Interviewer: What is the target, and where does the binder sit?

Designer: It is a Paenibacillus protein containing a TetR family regulator C-terminal domain. A 77-residue minibinder lays its strands, second helix and tail against a mostly helical site. All structures and binding changes here are computed, with no measurement to confirm them.

Interviewer: The target sequence is MADDKMNAMVENSSEHFKNMPSAADQIRYMFDRFRQQSLDELRKWLAFHLEFMLYAARQPELTERWNQYASKALLFMQEIMEGGIKTGEFRSDLDIAAASLLFWSVRDGLALQFMLSGEETDYKSMINEMEKKVFRYIIG

The starting binder, our first reference, is MIPDVDKEELKNGENYDSFLVDEDEDGTKTYLGKNTKTGEYVLFDYEDGEIKILYVTKNPDFYLDVLFLERVFPPFR

Structure prediction before any mutation:
């Protein structure tokens, strides 16, 4: 049951990604997904996540598993950034490690900034502004 | 042993924290929940007021599997 559901979610997401012809479109899709998550749901996820992080910080095996997960997420975005460099969409001197970390840091930082206060429309507006800043950095 | 999951507590948000992982084109929502007393994780579908339990585990590694899916392939397709 869980394995079938998880596999279906992966297949659906992979199909959407494969149908996107450019690295810029893939990054826009990721920002579109940020915007689709309500602020209330973001706060629920963040509370969940912070509890896990505090627990994991005291468990060496979980810390190691977290590092493996974090590396996979960074590499996923680095591959997108590399693709954009190869096509000429992104600047040729882009530091892909820094760009990947910047992308993921935007989500985490906005979540923390809005965890305890702030309105939905301000949250959505800030996602739009952060998307513009990320693209300015990666395009040049 | 199959753990007992109280669907009414899940539905009402009592003794569970949860967040939305995915919503398919048919409107079925998939949540990851955590029992605030036991720390037990529950993956479940919600559709038309009905809850379907998909998986239950105390293993925190499962959260990382769900997190990778949610973060890399974000929900709300």
């Amino acid at each position: 049951m869980a394995d079938d559901k998880m596999n279906a979610m992966v297949e659906n997401s992979s199909e959407h990604f494969k149908n996107m012809p450019s690295a810029a479109d893939q990054i826009r899709y990721m920002f579109d997904r940020f915007r689709q998550q309500s602020l209330d749901e973001l706060r629920k996820w963040l509370a969940f996540h912070l509890e896990f992080m505090l627990y994991a910080a005291r468990q060496p095996e979980l810390t190691e598993r977290w590092n493996q997960y974090a590396s996979k997420a960074l590499l996923f975005m680095q591959e997108i950034m590399e693709g954009g460099i190869k096509t000429g969409e992104f600047r040729s001197d882009l530091d892909i490690a820094a760009a990947s970390l910047l992308f993921w840091s935007v989500r985490d930082g906005l979540a923390l900034q809005f965890m305890l206060s702030g309105e939905e429309t301000d949250y959505k507006s800030m996602i739009n502004e952060m998307e513009k800043k990320v693209f300015r950095y990666i395009i040049g | 042993m199959i753990p007992d999951v109280d669907k009414e507590e899940l539905k009402n948000g009592e003794n569970y924290d949860s967040f939305l992982v995915d919503e398919d084109e048919d409107g079925t929502k998939t949540y990851l929940g955590k029992n605030t007393k036991t720390g037990e994780y529950v993956l479940f579908d919600y559709e038309d007021g009905e809850i379907k339990i998909l998986y239950v585990t105390k293993n925190p590694d499962f959260y990382l599997d769900v997190l990778f899916l949610e973060r890399v392939f974000p929900p709300f397709r």

How would the binder mutations F19M+L67E change engagement?

Designer: They greatly weaken predicted engagement, leaving no reliable pose. Binder F19 lies against target K44, W45 and F48, and L67 against target W45 and Y69. Burying a charge among those rings is probably costly, though either mutation could be responsible.

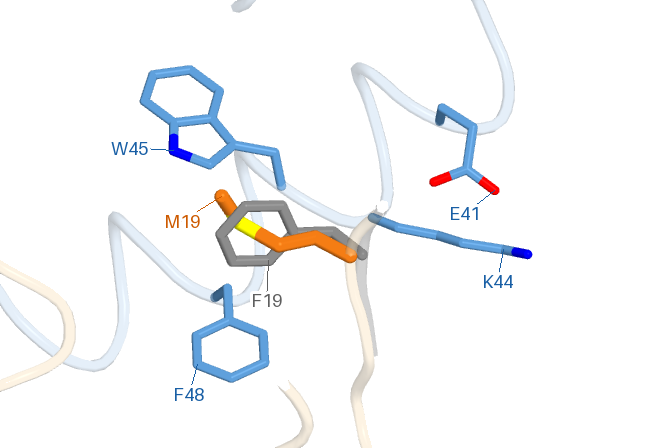
F19M overlaid on the reference pose, old side chain gray and new orange, with target K44, W45 and F48 in blue. These views use one predicted model apiece and draw its polar contacts as dashes; the text goes by what most predictions agree on, which may be fewer bonds.

Interviewer: Would you keep S18E+L67M or drop it?

Designer: Drop it; predicted binding suffers. Position 18 only grazes the target either way. M67 retains leucine's partners and adds target H49, while binder E70 gains a hydrogen bond to target W45. These contacts don't explain the decline.

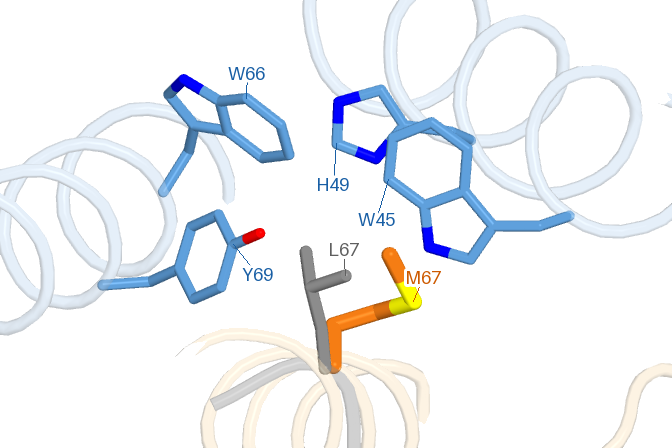
L67M with target W45, H49 and Y69.

Interviewer: Describe the consequence of G33H+P60F+L64E.

Designer: Decline, predicted to be steep, with no dependable pose. Binder G33 skims target F48, P60 touches target L62, and L64 nestles among target F52, R65 and W66. Charging that leucine site may hurt, as may added bulk at the other two.

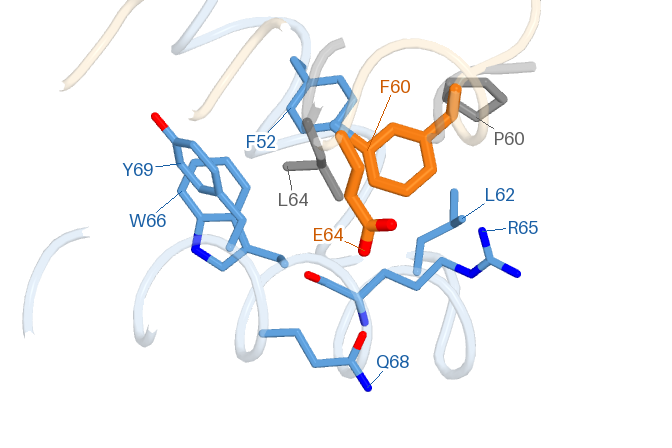
L64E and P60F with target F52, L62, R65 and W66.

Interviewer: What would you anticipate from D65L+E70W+P75I?

Designer: A large predicted decline, with placement uncertain. Binder D65 makes little contact, but E70 forms a salt bridge with target R107, and P75's backbone hydrogen-bonds to target R33. Losing the charge or proline's rigidity might matter.

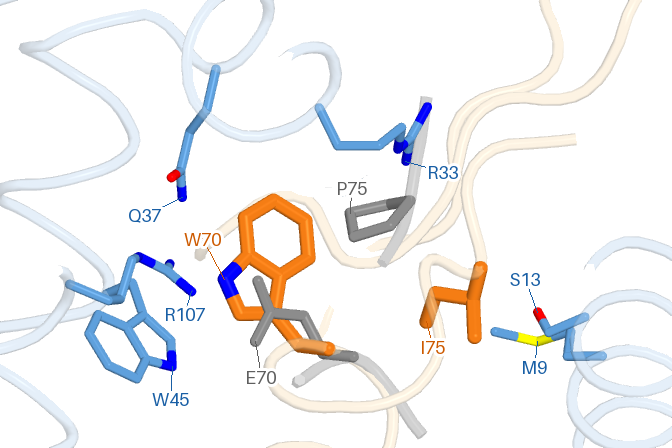
P75I and E70W with target R33, W45 and R107.

Interviewer: How would L64I+R71Y+P75N change engagement?

Designer: It weakens sharply in the prediction, and no clear pose emerges. Binder R71 rests on target W104 and pairs with target D108, a salt bridge tyrosine cannot make. Positions 64 and 75 also touch the target, so the cause is unresolved.

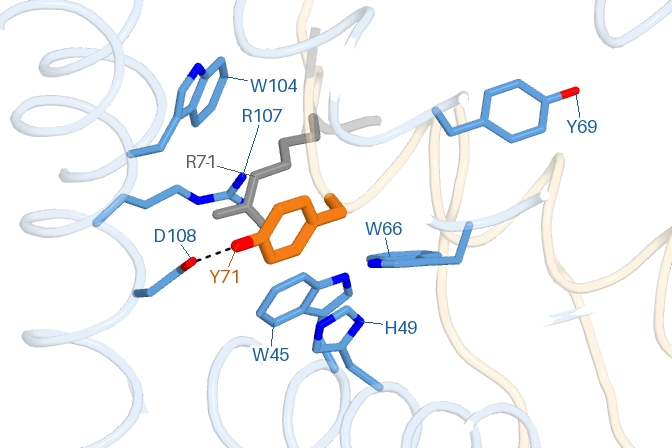
R71Y with target W45, W104 and D108.

Interviewer: Keep or drop P60L?

Designer: Keep it; predicted binding improves, making this the reference. Proline touches target L62, whereas leucine reaches target F52 and R65, plausibly covering more nonpolar surface. Binder K34 and D65 gain salt bridges to target E51 and K72, and Y63 hydrogen-bonds to target F48's backbone. Binder D17's like-charge encounter with target E51 disappears, though binder L32 and Y41 leave F48.

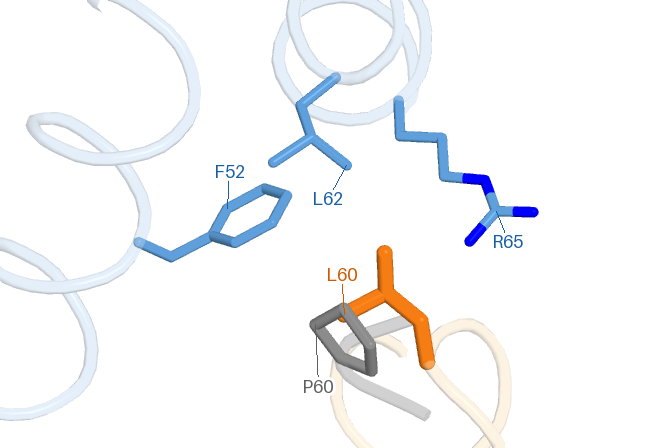
P60L with target F52, L62 and R65.

Interviewer: Sum up F68M briefly.

Designer: A severe predicted decline, without a trustworthy pose. The binder's phenylalanine lies against target Y69, K72 and A73. Flexible methionine probably cannot replace that broad, flat ring.

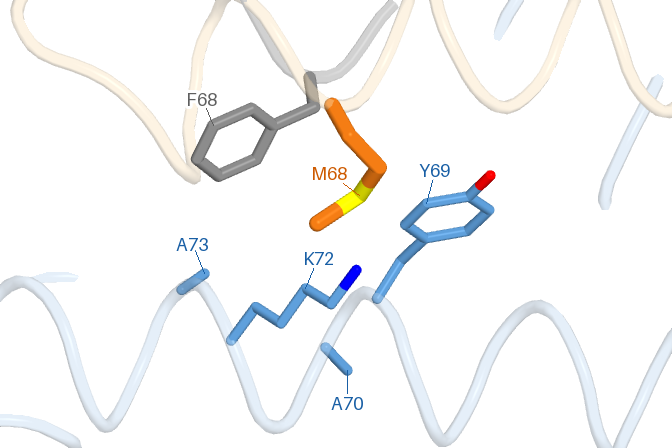
F68M with target Y69, K72 and A73.

Interviewer: What would you expect from V72I?

Designer: Essentially no predicted change, so valine stays. Both side chains contact target F76 and W104, and the extra carbon appears to add little.

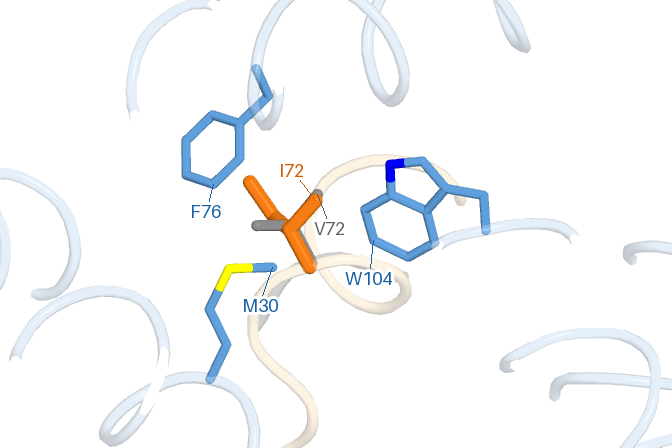
V72I with target F76 and W104.

Interviewer: How would F19R affect engagement?

Designer: It weakens modelled engagement. Arginine still meets target K44 and F48 but loses target W45, which binder E70 now leans on. An aromatic ring seems to suit this patch better than a charged chain.

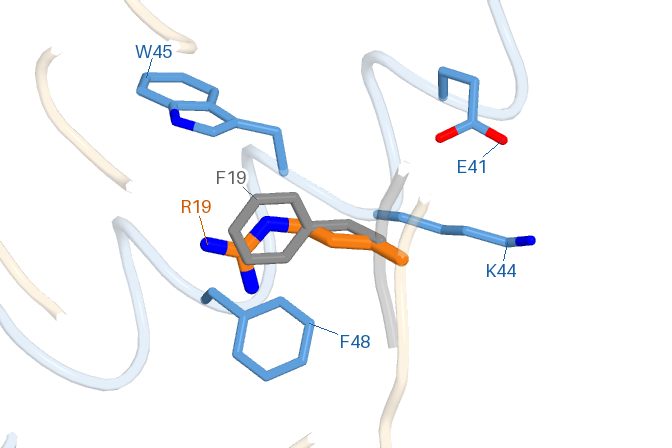
F19R with target K44, W45 and F48.

Interviewer: Would you keep Y55D+R71W+R77Y?

Designer: Drop it; predicted binding suffers badly, and the pose is unresolved. Binder Y55 touches target A2, while R77 is peripheral. In this reference, R71 runs along target W45, H49, A73 and W104 and pairs with D108. Tryptophan may fit poorly there and lacks the charge, but its effect isn't isolated.

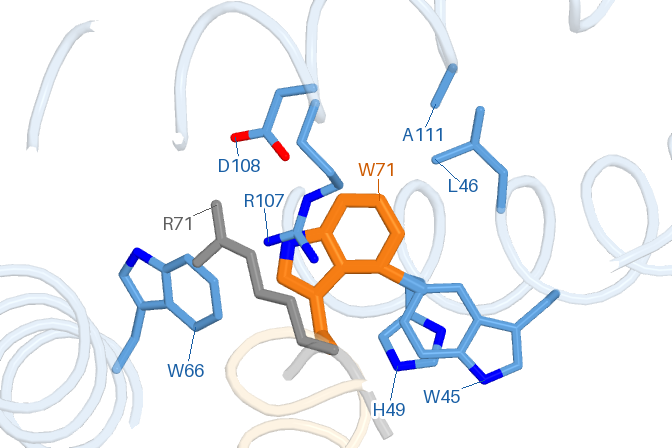
R71W with target W45, H49 and D108.

Interviewer: A verdict on D65K+R71Y?

Designer: Decline, a large one by prediction, with no convincing pose. Both mutations remove salt bridges, to target K72 and D108 respectively, and the new lysine might also repel K72.

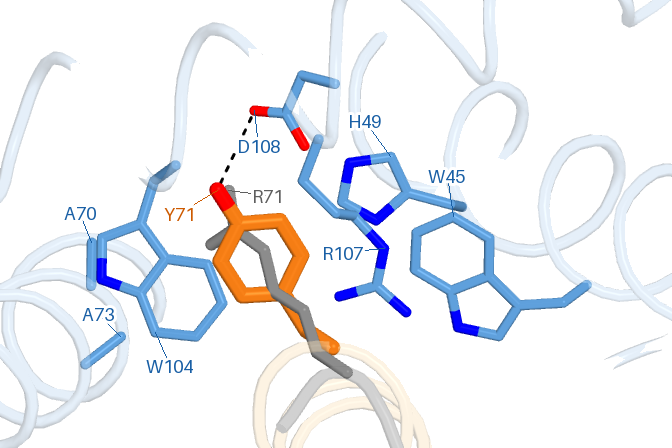
R71Y with target W45, A73, W104 and D108.

Interviewer: What outcome would you anticipate for E70D?

Designer: A large predicted decline. Glutamate only brushes target W45, whereas the shorter aspartate presses against it and forms a hydrogen bond. But binder L67 loses its backbone hydrogen bond to W45, and binder L20 and R71 lose contact with target E41 and A73. The local gain seems to disturb the wider fit.

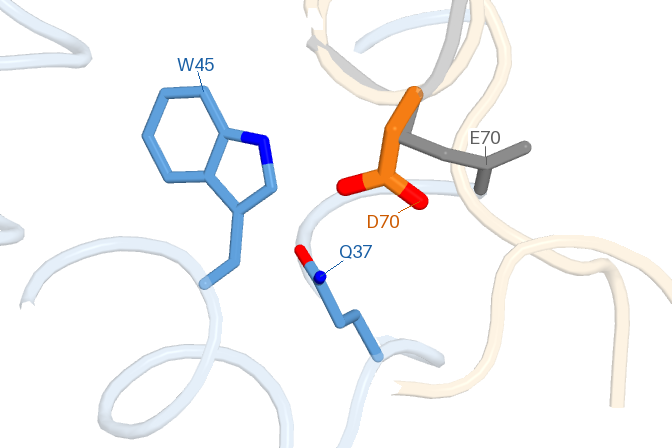
E70D with target Q37 and W45.

Interviewer: How would E23V+F68Y change engagement?

Designer: It strengthens predicted engagement, and this design becomes the reference. Position 23 has no lasting target contact either way, Y68 keeps target Y69, K72 and A73, and binder D45 loses its salt bridge to target K5. Tyrosine preserves the ring, but these contacts don't account for the gain.

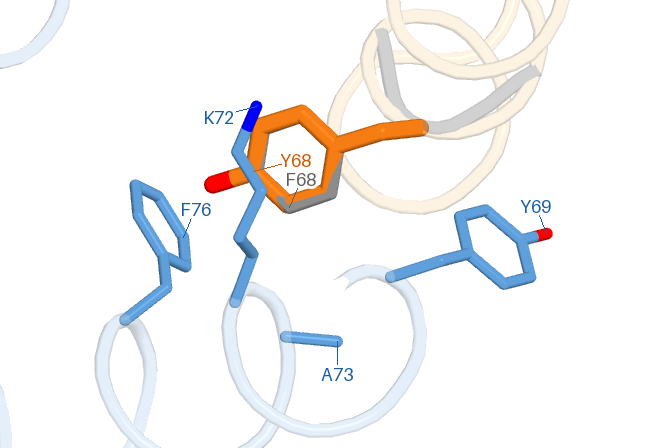
F68Y with target Y69, K72 and A73.

Interviewer: Keep or drop D22Y+E70P+F76V?

Designer: Keep it as the reference; computed binding improves. Binder Y22 retains target M9 and reaches N12, with a hydrogen bond. P70 maintains contact with target W45, and V76 keeps target R33 while trading Y29 for Q36. The salt bridge from binder D45 returns, and binder T30 gains target M9. Binder F73 gains target S14 but loses a backbone hydrogen bond to R33. Tyrosine's reach may help, though no single mutation can take the credit.

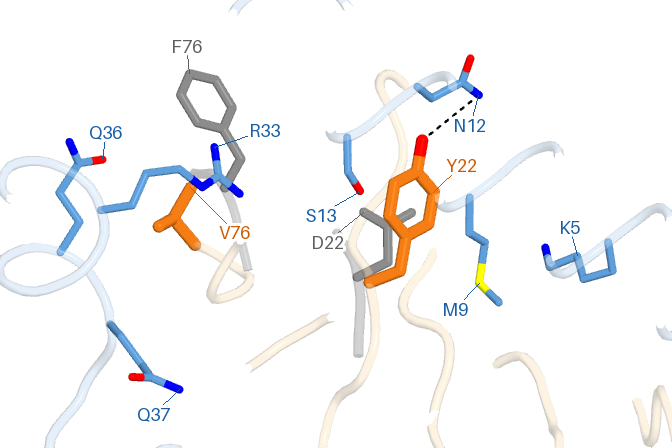
F76V and D22Y with target M9, N12, R33 and Q36.

Interviewer: Your short verdict on F73D?

Designer: A steep predicted decline, with no reliable placement. The binder's ring sits among target S13, S14, F17 and F76. Aspartate would probably underfill that pocket and bring a charge beside its aromatic rings.

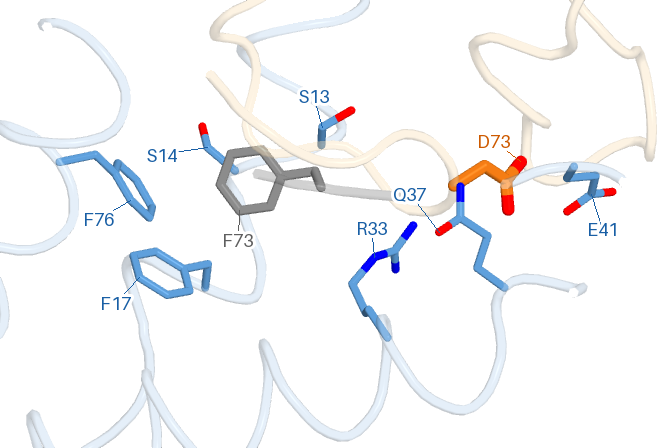
F73D overlaid on the reference pose, with target S13, S14, F17 and F76.

Interviewer: What would you expect from D17I+Y63R+L67G?

Designer: A large predicted decline, with a shifted pose. Binder position 17 leaves target F48, and position 63 loses both F48 and F52, including its hydrogen bond. Glycine merely grazes target W45 and Y69, where leucine fits closely. Binder V21 and L60 also lose contacts, and a new salt bridge from binder R77 to target E41 apparently cannot compensate.

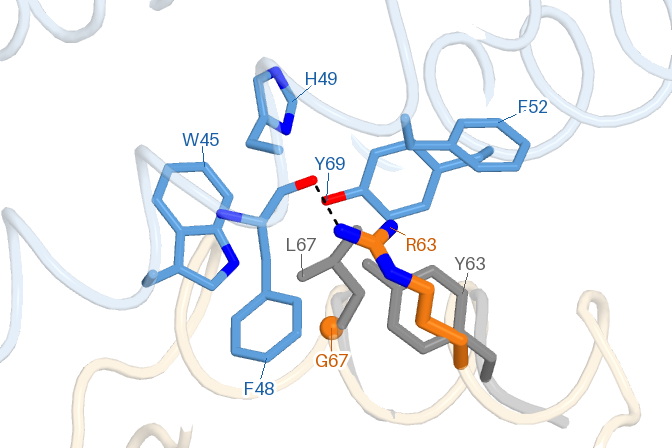
Y63R and L67G with target W45, F48, F52 and Y69.

Interviewer: Which design comes out best overall?

Designer: The one carrying D22Y+E23V+P60L+F68Y+E70P+F76V, predicted to bind far better than the start, with a confidently modelled interface. Its sequence is MIPDVDKEELKNGENYDSFLVYVDEDGTKTYLGKNTKTGEYVLFDYEDGEIKILYVTKNLDFYLDVLYLPRVFPPVR

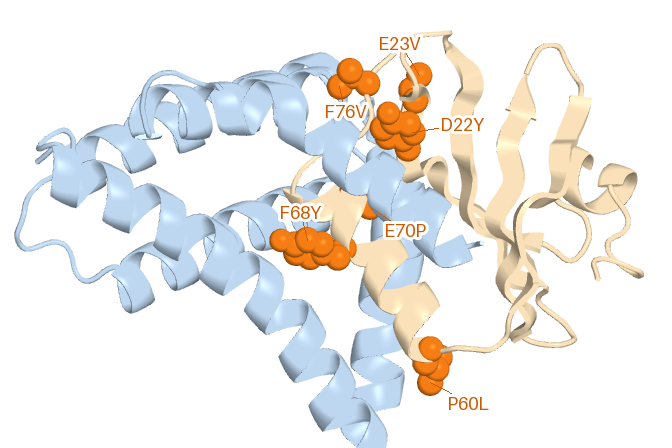
The final complex, target pale blue and binder pale orange, with side chains that differ from the start as orange spheres.

Interviewer: What does this target want from a binder?

Designer: The predictions favor nonpolar cover for its aromatic patches. Single mutations give the clearest evidence: binder F19 against target W45 and F48, leucine at 60 against target F52 and R65, a ring at 68 beside target Y69, and F73 near target F17 and F76. Valine or isoleucine serves at 72.

Combined mutations suggest, less firmly, keeping binder Y63, L64 and L67 for packing, R71 for its salt bridge to target D108, and Y22 beside target N12. The predictions disfavor putting charges at the hydrophobic anchors or swapping R71 for a ring. At binder position 70 they accommodate proline but penalize aspartate, so even a conservative change that adds a hydrogen bond needs weighing against what its neighbours lose.